User: What is the target, and where does the binder sit?

Model: The target is SecB, a protein-export chaperone from Pseudomonadota. The site spans a strand edge, a neighbouring loop and a helix. Every structure here is modelled, and each effect on binding comes from calculation, not experiment.

User: Here are the sequences.

Target: MTDATQKKEEHAMFNIVGQFAKDISLECAVPPFAKESEGLNMQMDVGIGVRPLDKEEGAHEVVLKLRGEAKNKEEVSCYLAEVEYAGVFQVKNVTDEQLTPLLSIDGAALLFPFARQVLMNLISDAGYRAPMIAPVNFHAMYVQAQQSKEAKTA

Starting minibinder, our first reference: PRVIFRNDEGLSAEKKALLAELAKSFVQVEDATIYITRDDPDDDHEFTVNIEYERGGLNITMTFHVHV

Predicted complex (target, then binder):
Amino acid sequence: MTDATQKKEEHAMFNIVGQFAKDISLECAVPPFAKESEGLNMQMDVGIGVRPLDKEEGAHEVVLKLRGEAKNKEEVSCYLAEVEYAGVFQVKNVTDEQLTPLLSIDGAALLFPFARQVLMNLISDAGYRAPMIAPVNFHAMYVQAQQSKEAKTA
Amino acid sequence: PRVIFRNDEGLSAEKKALLAELAKSFVQVEDATIYITRDDPDDDHEFTVNIEYERGGLNITMTFHVHV
């Protein structure tokens, strides 16, 4: 921009292009109808991966990694369910400092309800009670990941 | 939510208050029990946060790793 008369400026763009289940796995060591499958405690872990796909088009992949492992009161693993849920985002007219938080916070938050449903469906299809998974604060996760990264380089 | 510390000998009240606020920010569940565990007895910067709640007869734990 060379003066105040420049009519059009390119605005930041953040659009989802598509989404898909990148990986789905389930291992059941105990049948859902067995007495050993009663009184389950489910451990759920959430991870986020981000990578570029096409720098010219501004395409990036965000992957949510959901892992649910259910154990009975004797600490026997009854099932282990894992979902990698991906979204492809087109991002333009943002700085490098804006890019990662946009994908890791906004992108992850957009994908999470879908990734959660895939996990719940997987567990339900196996005959187990579907877990009611509470929403996750991806902004808080991102801030903590940045603090951990800074501590390791200090 | 109820906050419970584990392996927290030597942690200041100020650091515990910071950890409790941070842990509550990950998941908004009013009736949750939050366990904050010091990962290394020689290091007061790394913690594991377990947020536990029950819905529909199922106990669910979400785990977050925290650096402060």

What happens on changing the binder's phenylalanine 64 to asparagine?

Model: Computed binding goes down. Phe64, on the binder's fourth strand, rests against the target's Val136 and Met141. With Asn64 the binder docks differently, and this residue meets the target's Ile16 and Leu110. A small amide probably cannot replace the ring on the original hydrophobic patch.

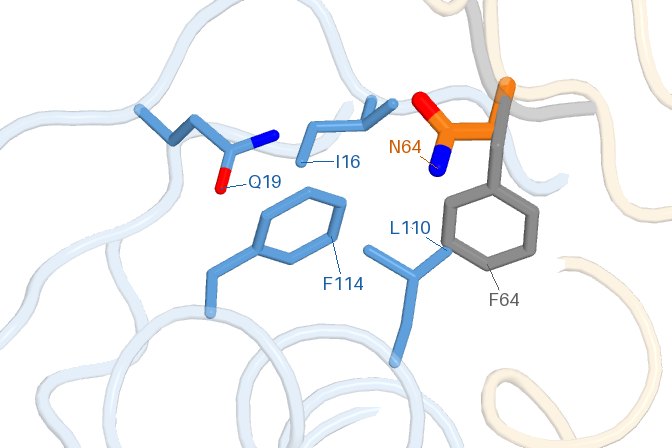
Phenylalanine 64 to asparagine near target Ile16 and Leu110, with the old binder overlaid on the new pose (old side chain gray, new orange, target blue). The close-ups each come from a single predicted structure, whose polar contacts are dashed; some don't hold up in repeat predictions, and the text doesn't count them.

User: And leucine 22 to alanine?

Model: Computed binding drops sharply. Leu22, in the binder's first helix, lies against the target's Gln144. With alanine there is no reliable placement, perhaps because a methyl group leaves that space unfilled.

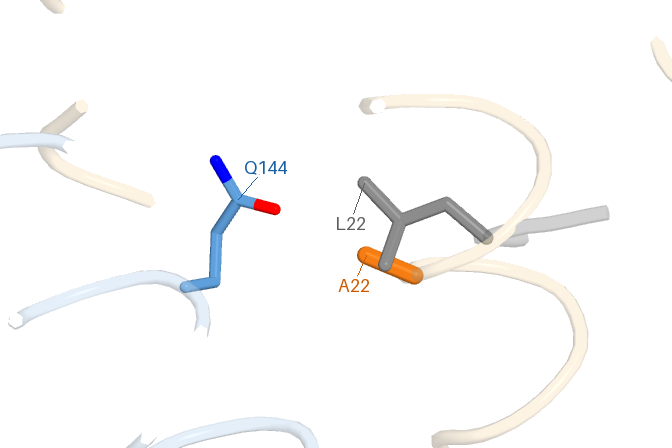
Leucine 22 to alanine, beside target Gln144.

User: What about asparagine 59 to aspartate?

Model: It takes computed binding far down. The binder's Asn59, on the fourth strand, hydrogen-bonds to the target's Asn41 and pairs backbones with Met42. The candidate's docking is uncertain. Aspartate keeps the shape but adds charge and loses a hydrogen-bond donor, which Asn41 may need.

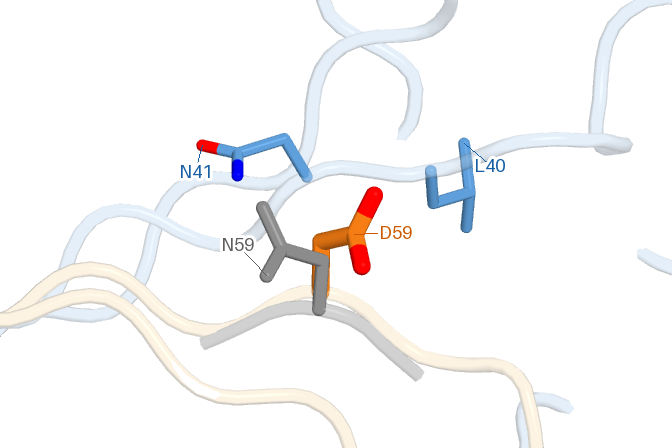
Asparagine 59 to aspartate, with target Leu40 and Asn41.

User: Methionine 62 to glutamine?

Model: Computed binding falls a long way. From the same strand, the binder's Met62 nestles among the target's Met44, Ile133 and Val136. Glutamine gives no dependable pose. It is similar in length, so its polarity is the likely problem.

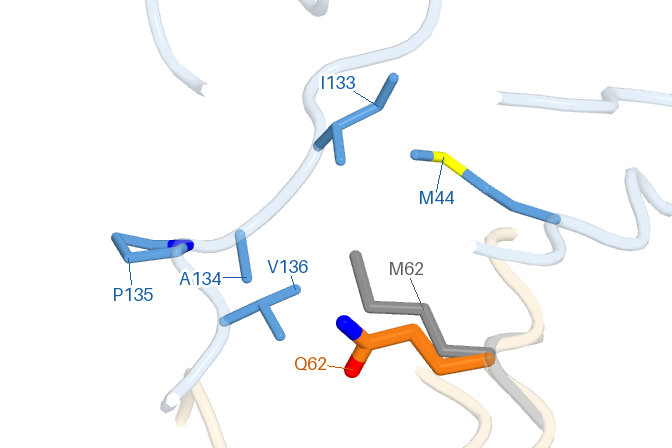
Methionine 62 to glutamine, overlaid on the reference pose near target Met44, Ile133 and Val136.

User: How does valine 66 to phenylalanine fare?

Model: There is a large fall in computed binding. The binder's Val66, further along that strand, touches the target's Gln144. The model cannot place the candidate with confidence, possibly because the ring is too bulky here.

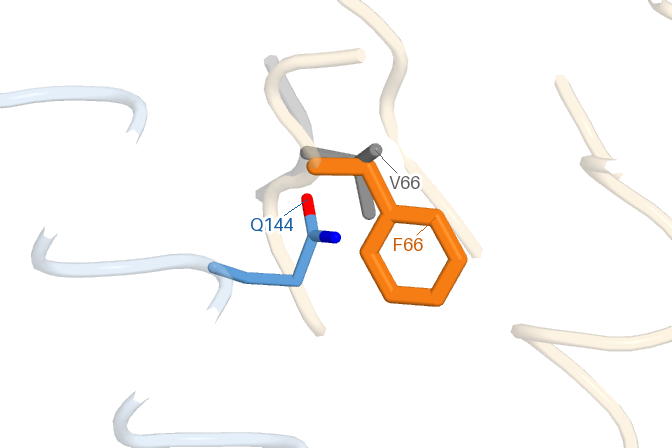
Valine 66 to phenylalanine, beside target Gln144.

User: And phenylalanine 64 to tyrosine?

Model: Computed binding goes down steeply, and no clear pose emerges. The only addition is a hydroxyl, which may crowd the target's Val136 and Met141 or be buried without a partner.

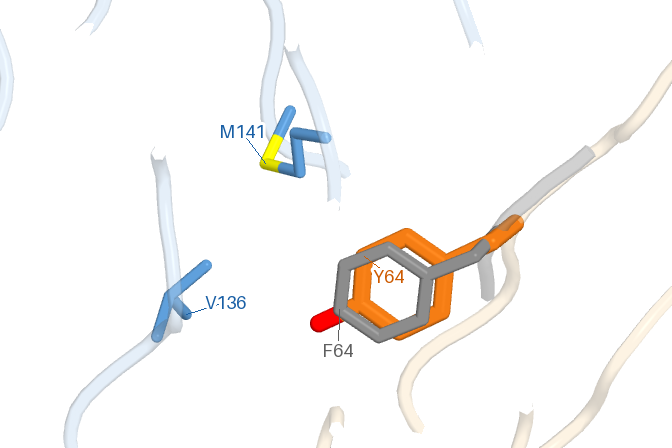
Phenylalanine 64 to tyrosine, overlaid on the reference pose near target Val136 and Met141.

User: What about phenylalanine 64 to arginine?

Model: Computed binding declines, and the placement is unreliable. A charge probably suits the target's Val136 and Met141 poorly. All three replacements add polarity, though the contacts don't explain why tyrosine costs most.

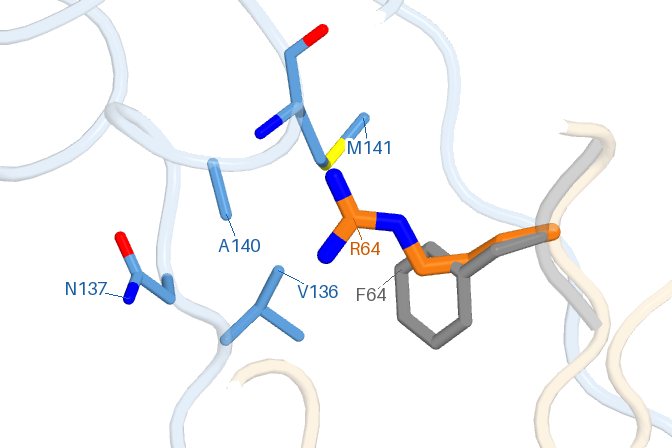
Phenylalanine 64 to arginine, overlaid on the reference pose near target Val136 and Met141.

User: What does phenylalanine 26 to leucine do?

Model: Computed binding is about unchanged, so the reference stays. Phe26, in the binder's first helix, makes a backbone hydrogen bond with the target's Asn137 and covers Ala140, Met141 and Gln144. Leucine keeps only the bond and Ala140. Possibly compensating, the binder's Val27 now touches the target's Ala134, and its Gln28 forms a backbone bond with Pro135.

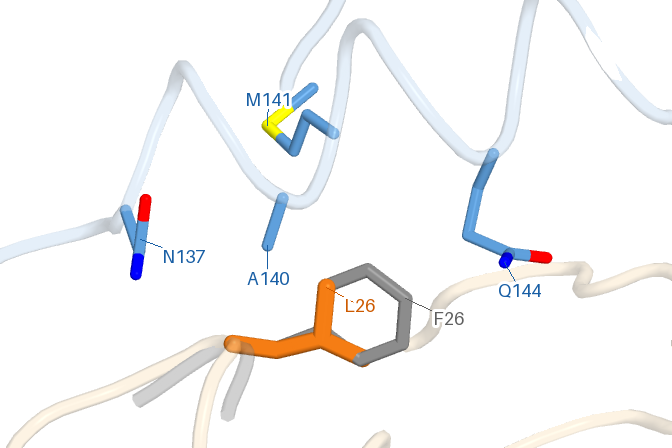
Phenylalanine 26 to leucine, with target Asn137, Ala140, Met141 and Gln144.

User: Tyrosine 53 to isoleucine?

Model: Computed binding plunges. Tyr53, on the binder's third strand, leans on the target's Ala134 and hydrogen-bonds to the backbone of Met132 and Ala134. Isoleucine has neither the reach nor the hydroxyl, which may be why no convincing pose remains.

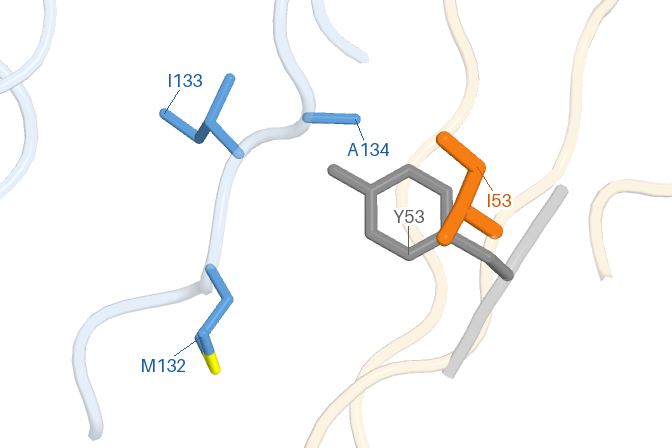
Tyrosine 53 to isoleucine, with target Met132, Ile133 and Ala134.

User: And threonine 61 to glutamine?

Model: Computed binding goes down heavily. The binder's Thr61 pairs its backbone with the target's Met42 and Met44, joining strand to strand. The candidate's position is uncertain. Glutamine could make the same backbone bonds, so the loss may reflect how threonine's branched side chain favors a strand.

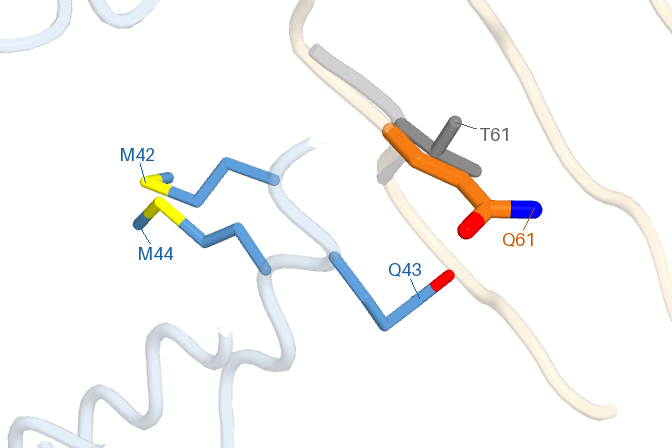
Threonine 61 to glutamine, overlaid on the reference pose along target Met42, Gln43 and Met44.

User: How about phenylalanine 26 to tyrosine?

Model: The candidate loses a great deal of computed binding and has no trustworthy pose. The hydroxyl may not fit where the ring meets the target's Ala140, Met141 and Gln144.

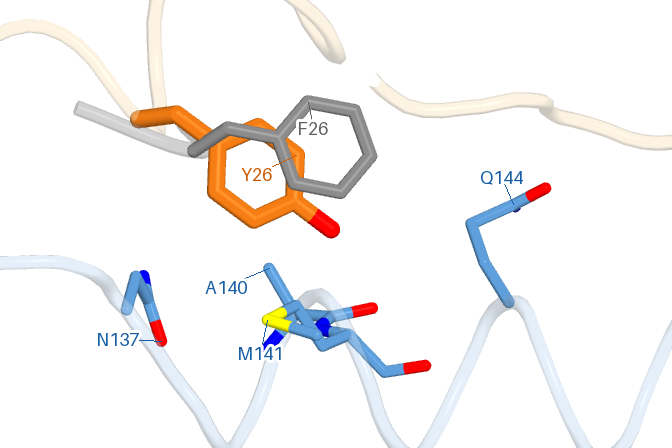
Phenylalanine 26 to tyrosine, overlaid on the reference pose near target Ala140, Met141 and Gln144.

User: Methionine 62 to aspartate?

Model: Computed binding is much lower, with no settled docking. Aspartate would put a charge among the target's Met44, Ile133 and Val136. Like glutamine, it suggests this position needs a nonpolar side chain.

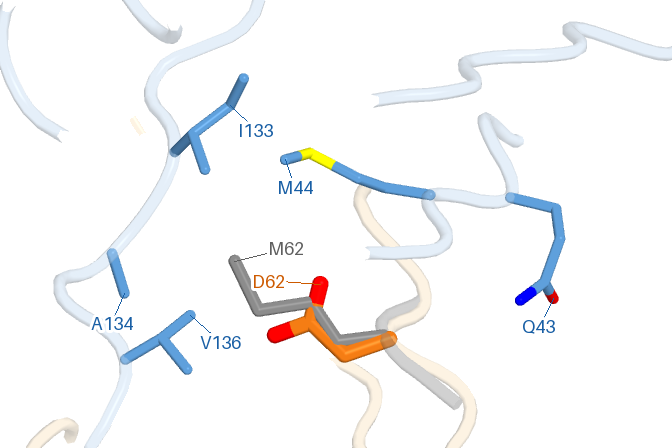
Methionine 62 to aspartate, overlaid on the reference pose near target Met44, Ile133 and Val136.

User: What about phenylalanine 26 to tryptophan?

Model: Down goes computed binding, by a wide margin, and the pose is doubtful. The double ring is probably too large for the space against the target's helix.

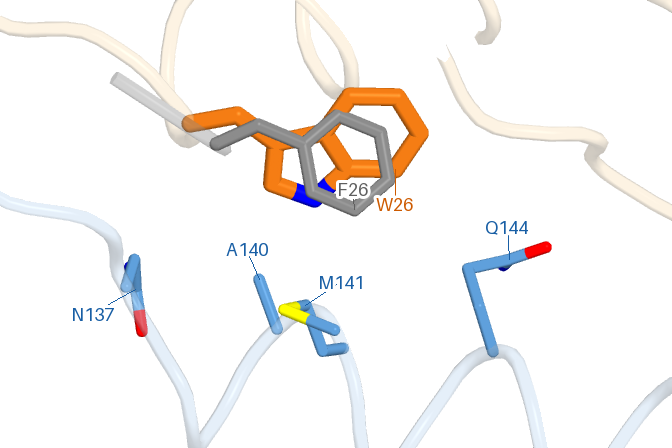
Phenylalanine 26 to tryptophan, overlaid on the reference pose near target Ala140, Met141 and Gln144.

User: And phenylalanine 26 to glutamine?

Model: Computed binding sinks far below the reference, without a reliable pose. Leucine is roughly this size and is tolerated, so the amide's polarity near the target's Ala140 and Met141 is the likelier cause.

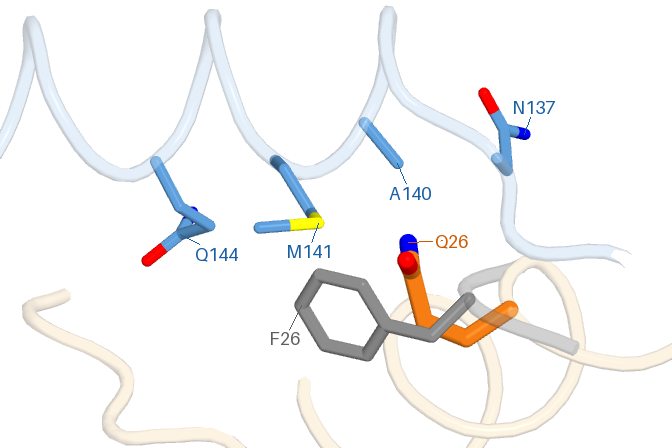
Phenylalanine 26 to glutamine, overlaid on the reference pose near target Ala140, Met141 and Gln144.

User: What happens with leucine 58 to isoleucine?

Model: Computed binding goes up, and this candidate becomes the reference. On the binder's fourth strand, Leu58 touches the target's Leu40 and Pro131, whereas Ile58 touches Arg129 and Pro131. The binder's Ile60 also loses contact with the target's Met132. These shifts don't clearly explain the gain, but isoleucine's branching may steady the strand.

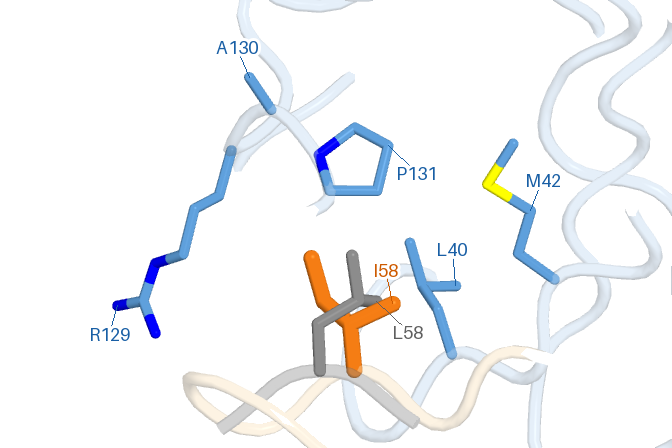
Leucine 58 to isoleucine, with target Leu40, Arg129 and Pro131.

User: And leucine 22 to isoleucine?

Model: Computed binding rises, so the reference now carries Ile22 and Ile58. Both side chains lie against the target's Gln144, leaving no changed contact to account for it. Given the alanine result, hydrophobic bulk seems to matter, and isoleucine's shape may fit better.

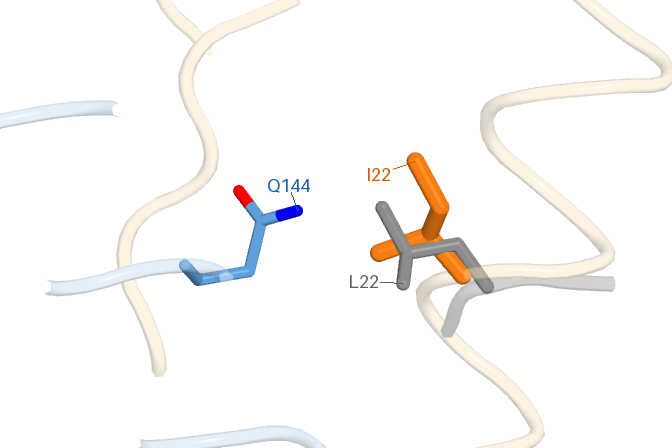
Leucine 22 to isoleucine, beside target Gln144.

User: Glutamate 46 to arginine?

Model: Computed binding holds about level, and the substitution is not kept. Neither residue, on the binder's third strand, touches the target consistently, which probably explains why reversing the charge matters so little.

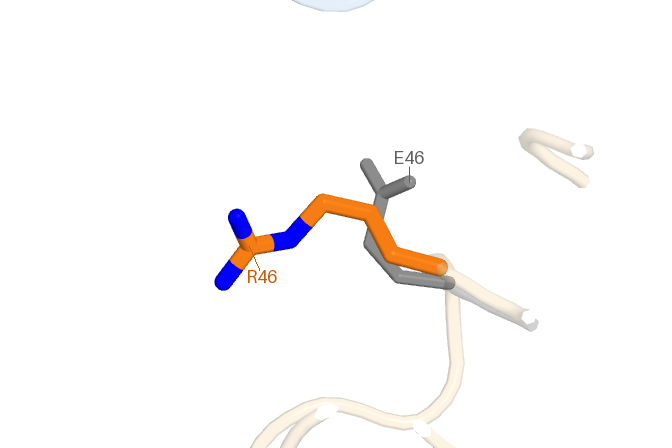
Glutamate 46 to arginine, with no target residue close enough to draw.

User: What does phenylalanine 26 to leucine do in this reference?

Model: This time computed binding goes down, so Phe26 stays. Leucine keeps the backbone bond with the target's Asn137 and touches Ala140 and Met141, but misses Gln144. The binder's Gln28 again bonds to the target's Pro135. The contacts don't settle why the outcome differs, but a substitution that is neutral in one background can cost in another.

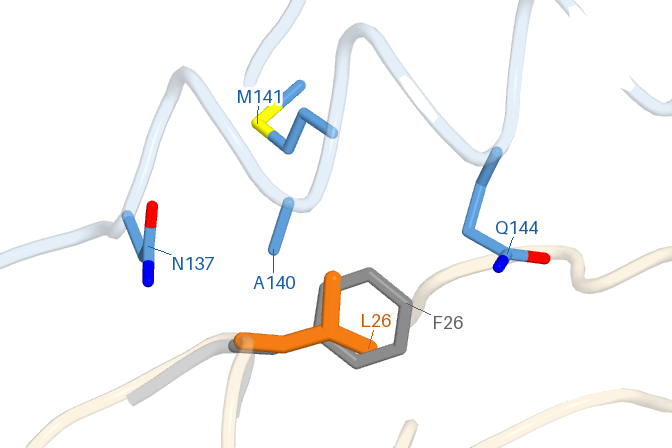
Phenylalanine 26 to leucine, with target Asn137, Ala140, Met141 and Gln144.

User: And arginine 55 to alanine?

Model: Computed binding goes up, and Ala55 joins the reference. Arg55, on the binder's third strand, lies against the target's Met132, while alanine only grazes Pro131 and Met132. The binder's Gln28 gains the backbone bond with Pro135, Ile58 trades Arg129 for Leu40, and Ile60 reaches Met42. Meanwhile its Tyr53 loses the bond to Met132, and Phe64 leaves Val136. Removing a long, charged side chain may let the binder settle closer to the target's strand.

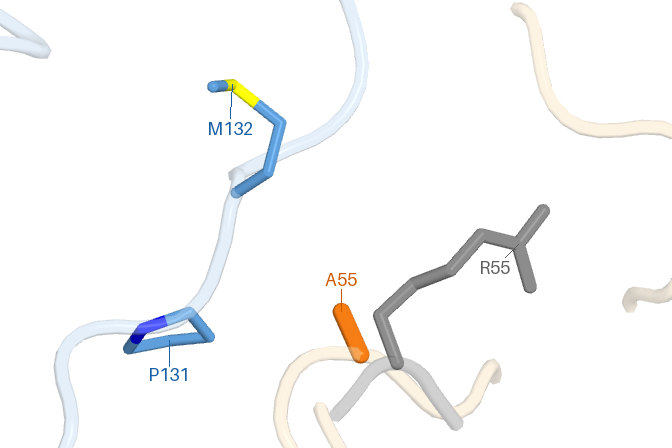
Arginine 55 to alanine, with target Pro131 and Met132.

User: Which design is best overall?

Model: The one combining Ile22, Ala55 and Ile58. Its computed binding is far above the start's, and its interface is predicted with confidence.

Final sequence: PRVIFRNDEGLSAEKKALLAEIAKSFVQVEDATIYITRDDPDDDHEFTVNIEYEAGGINITMTFHVHV

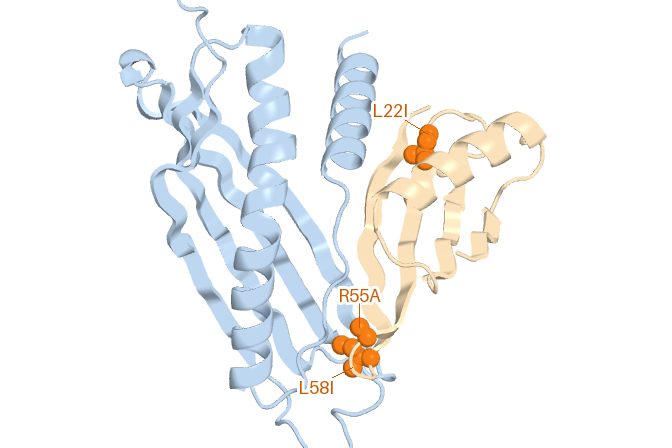
The final complex, with the target pale blue, the binder pale orange and the substituted side chains as orange spheres.

User: What does this target want from a binder?

Model: The predictions favor a strand paired with the target's Leu40 to Met44, with binder Asn59 bonding to Asn41 and branched residues at binder positions 58 and 61. They favor nonpolar Met62 against the target's Met44 and Val136, Phe64 against Met141, and Phe26 against Ala140, Met141 and Gln144. The binder's Ile22 and compact Val66 also meet Gln144, while its Tyr53 bonds to the target's loop backbone and a small residue suits position 55.

They disfavor added polarity or charge at binder positions 26, 62 and 64, larger rings at 26, and a ring at 66. Alanine at 22, isoleucine at 53, aspartate at 59 and glutamine at 61 also carry large predicted costs.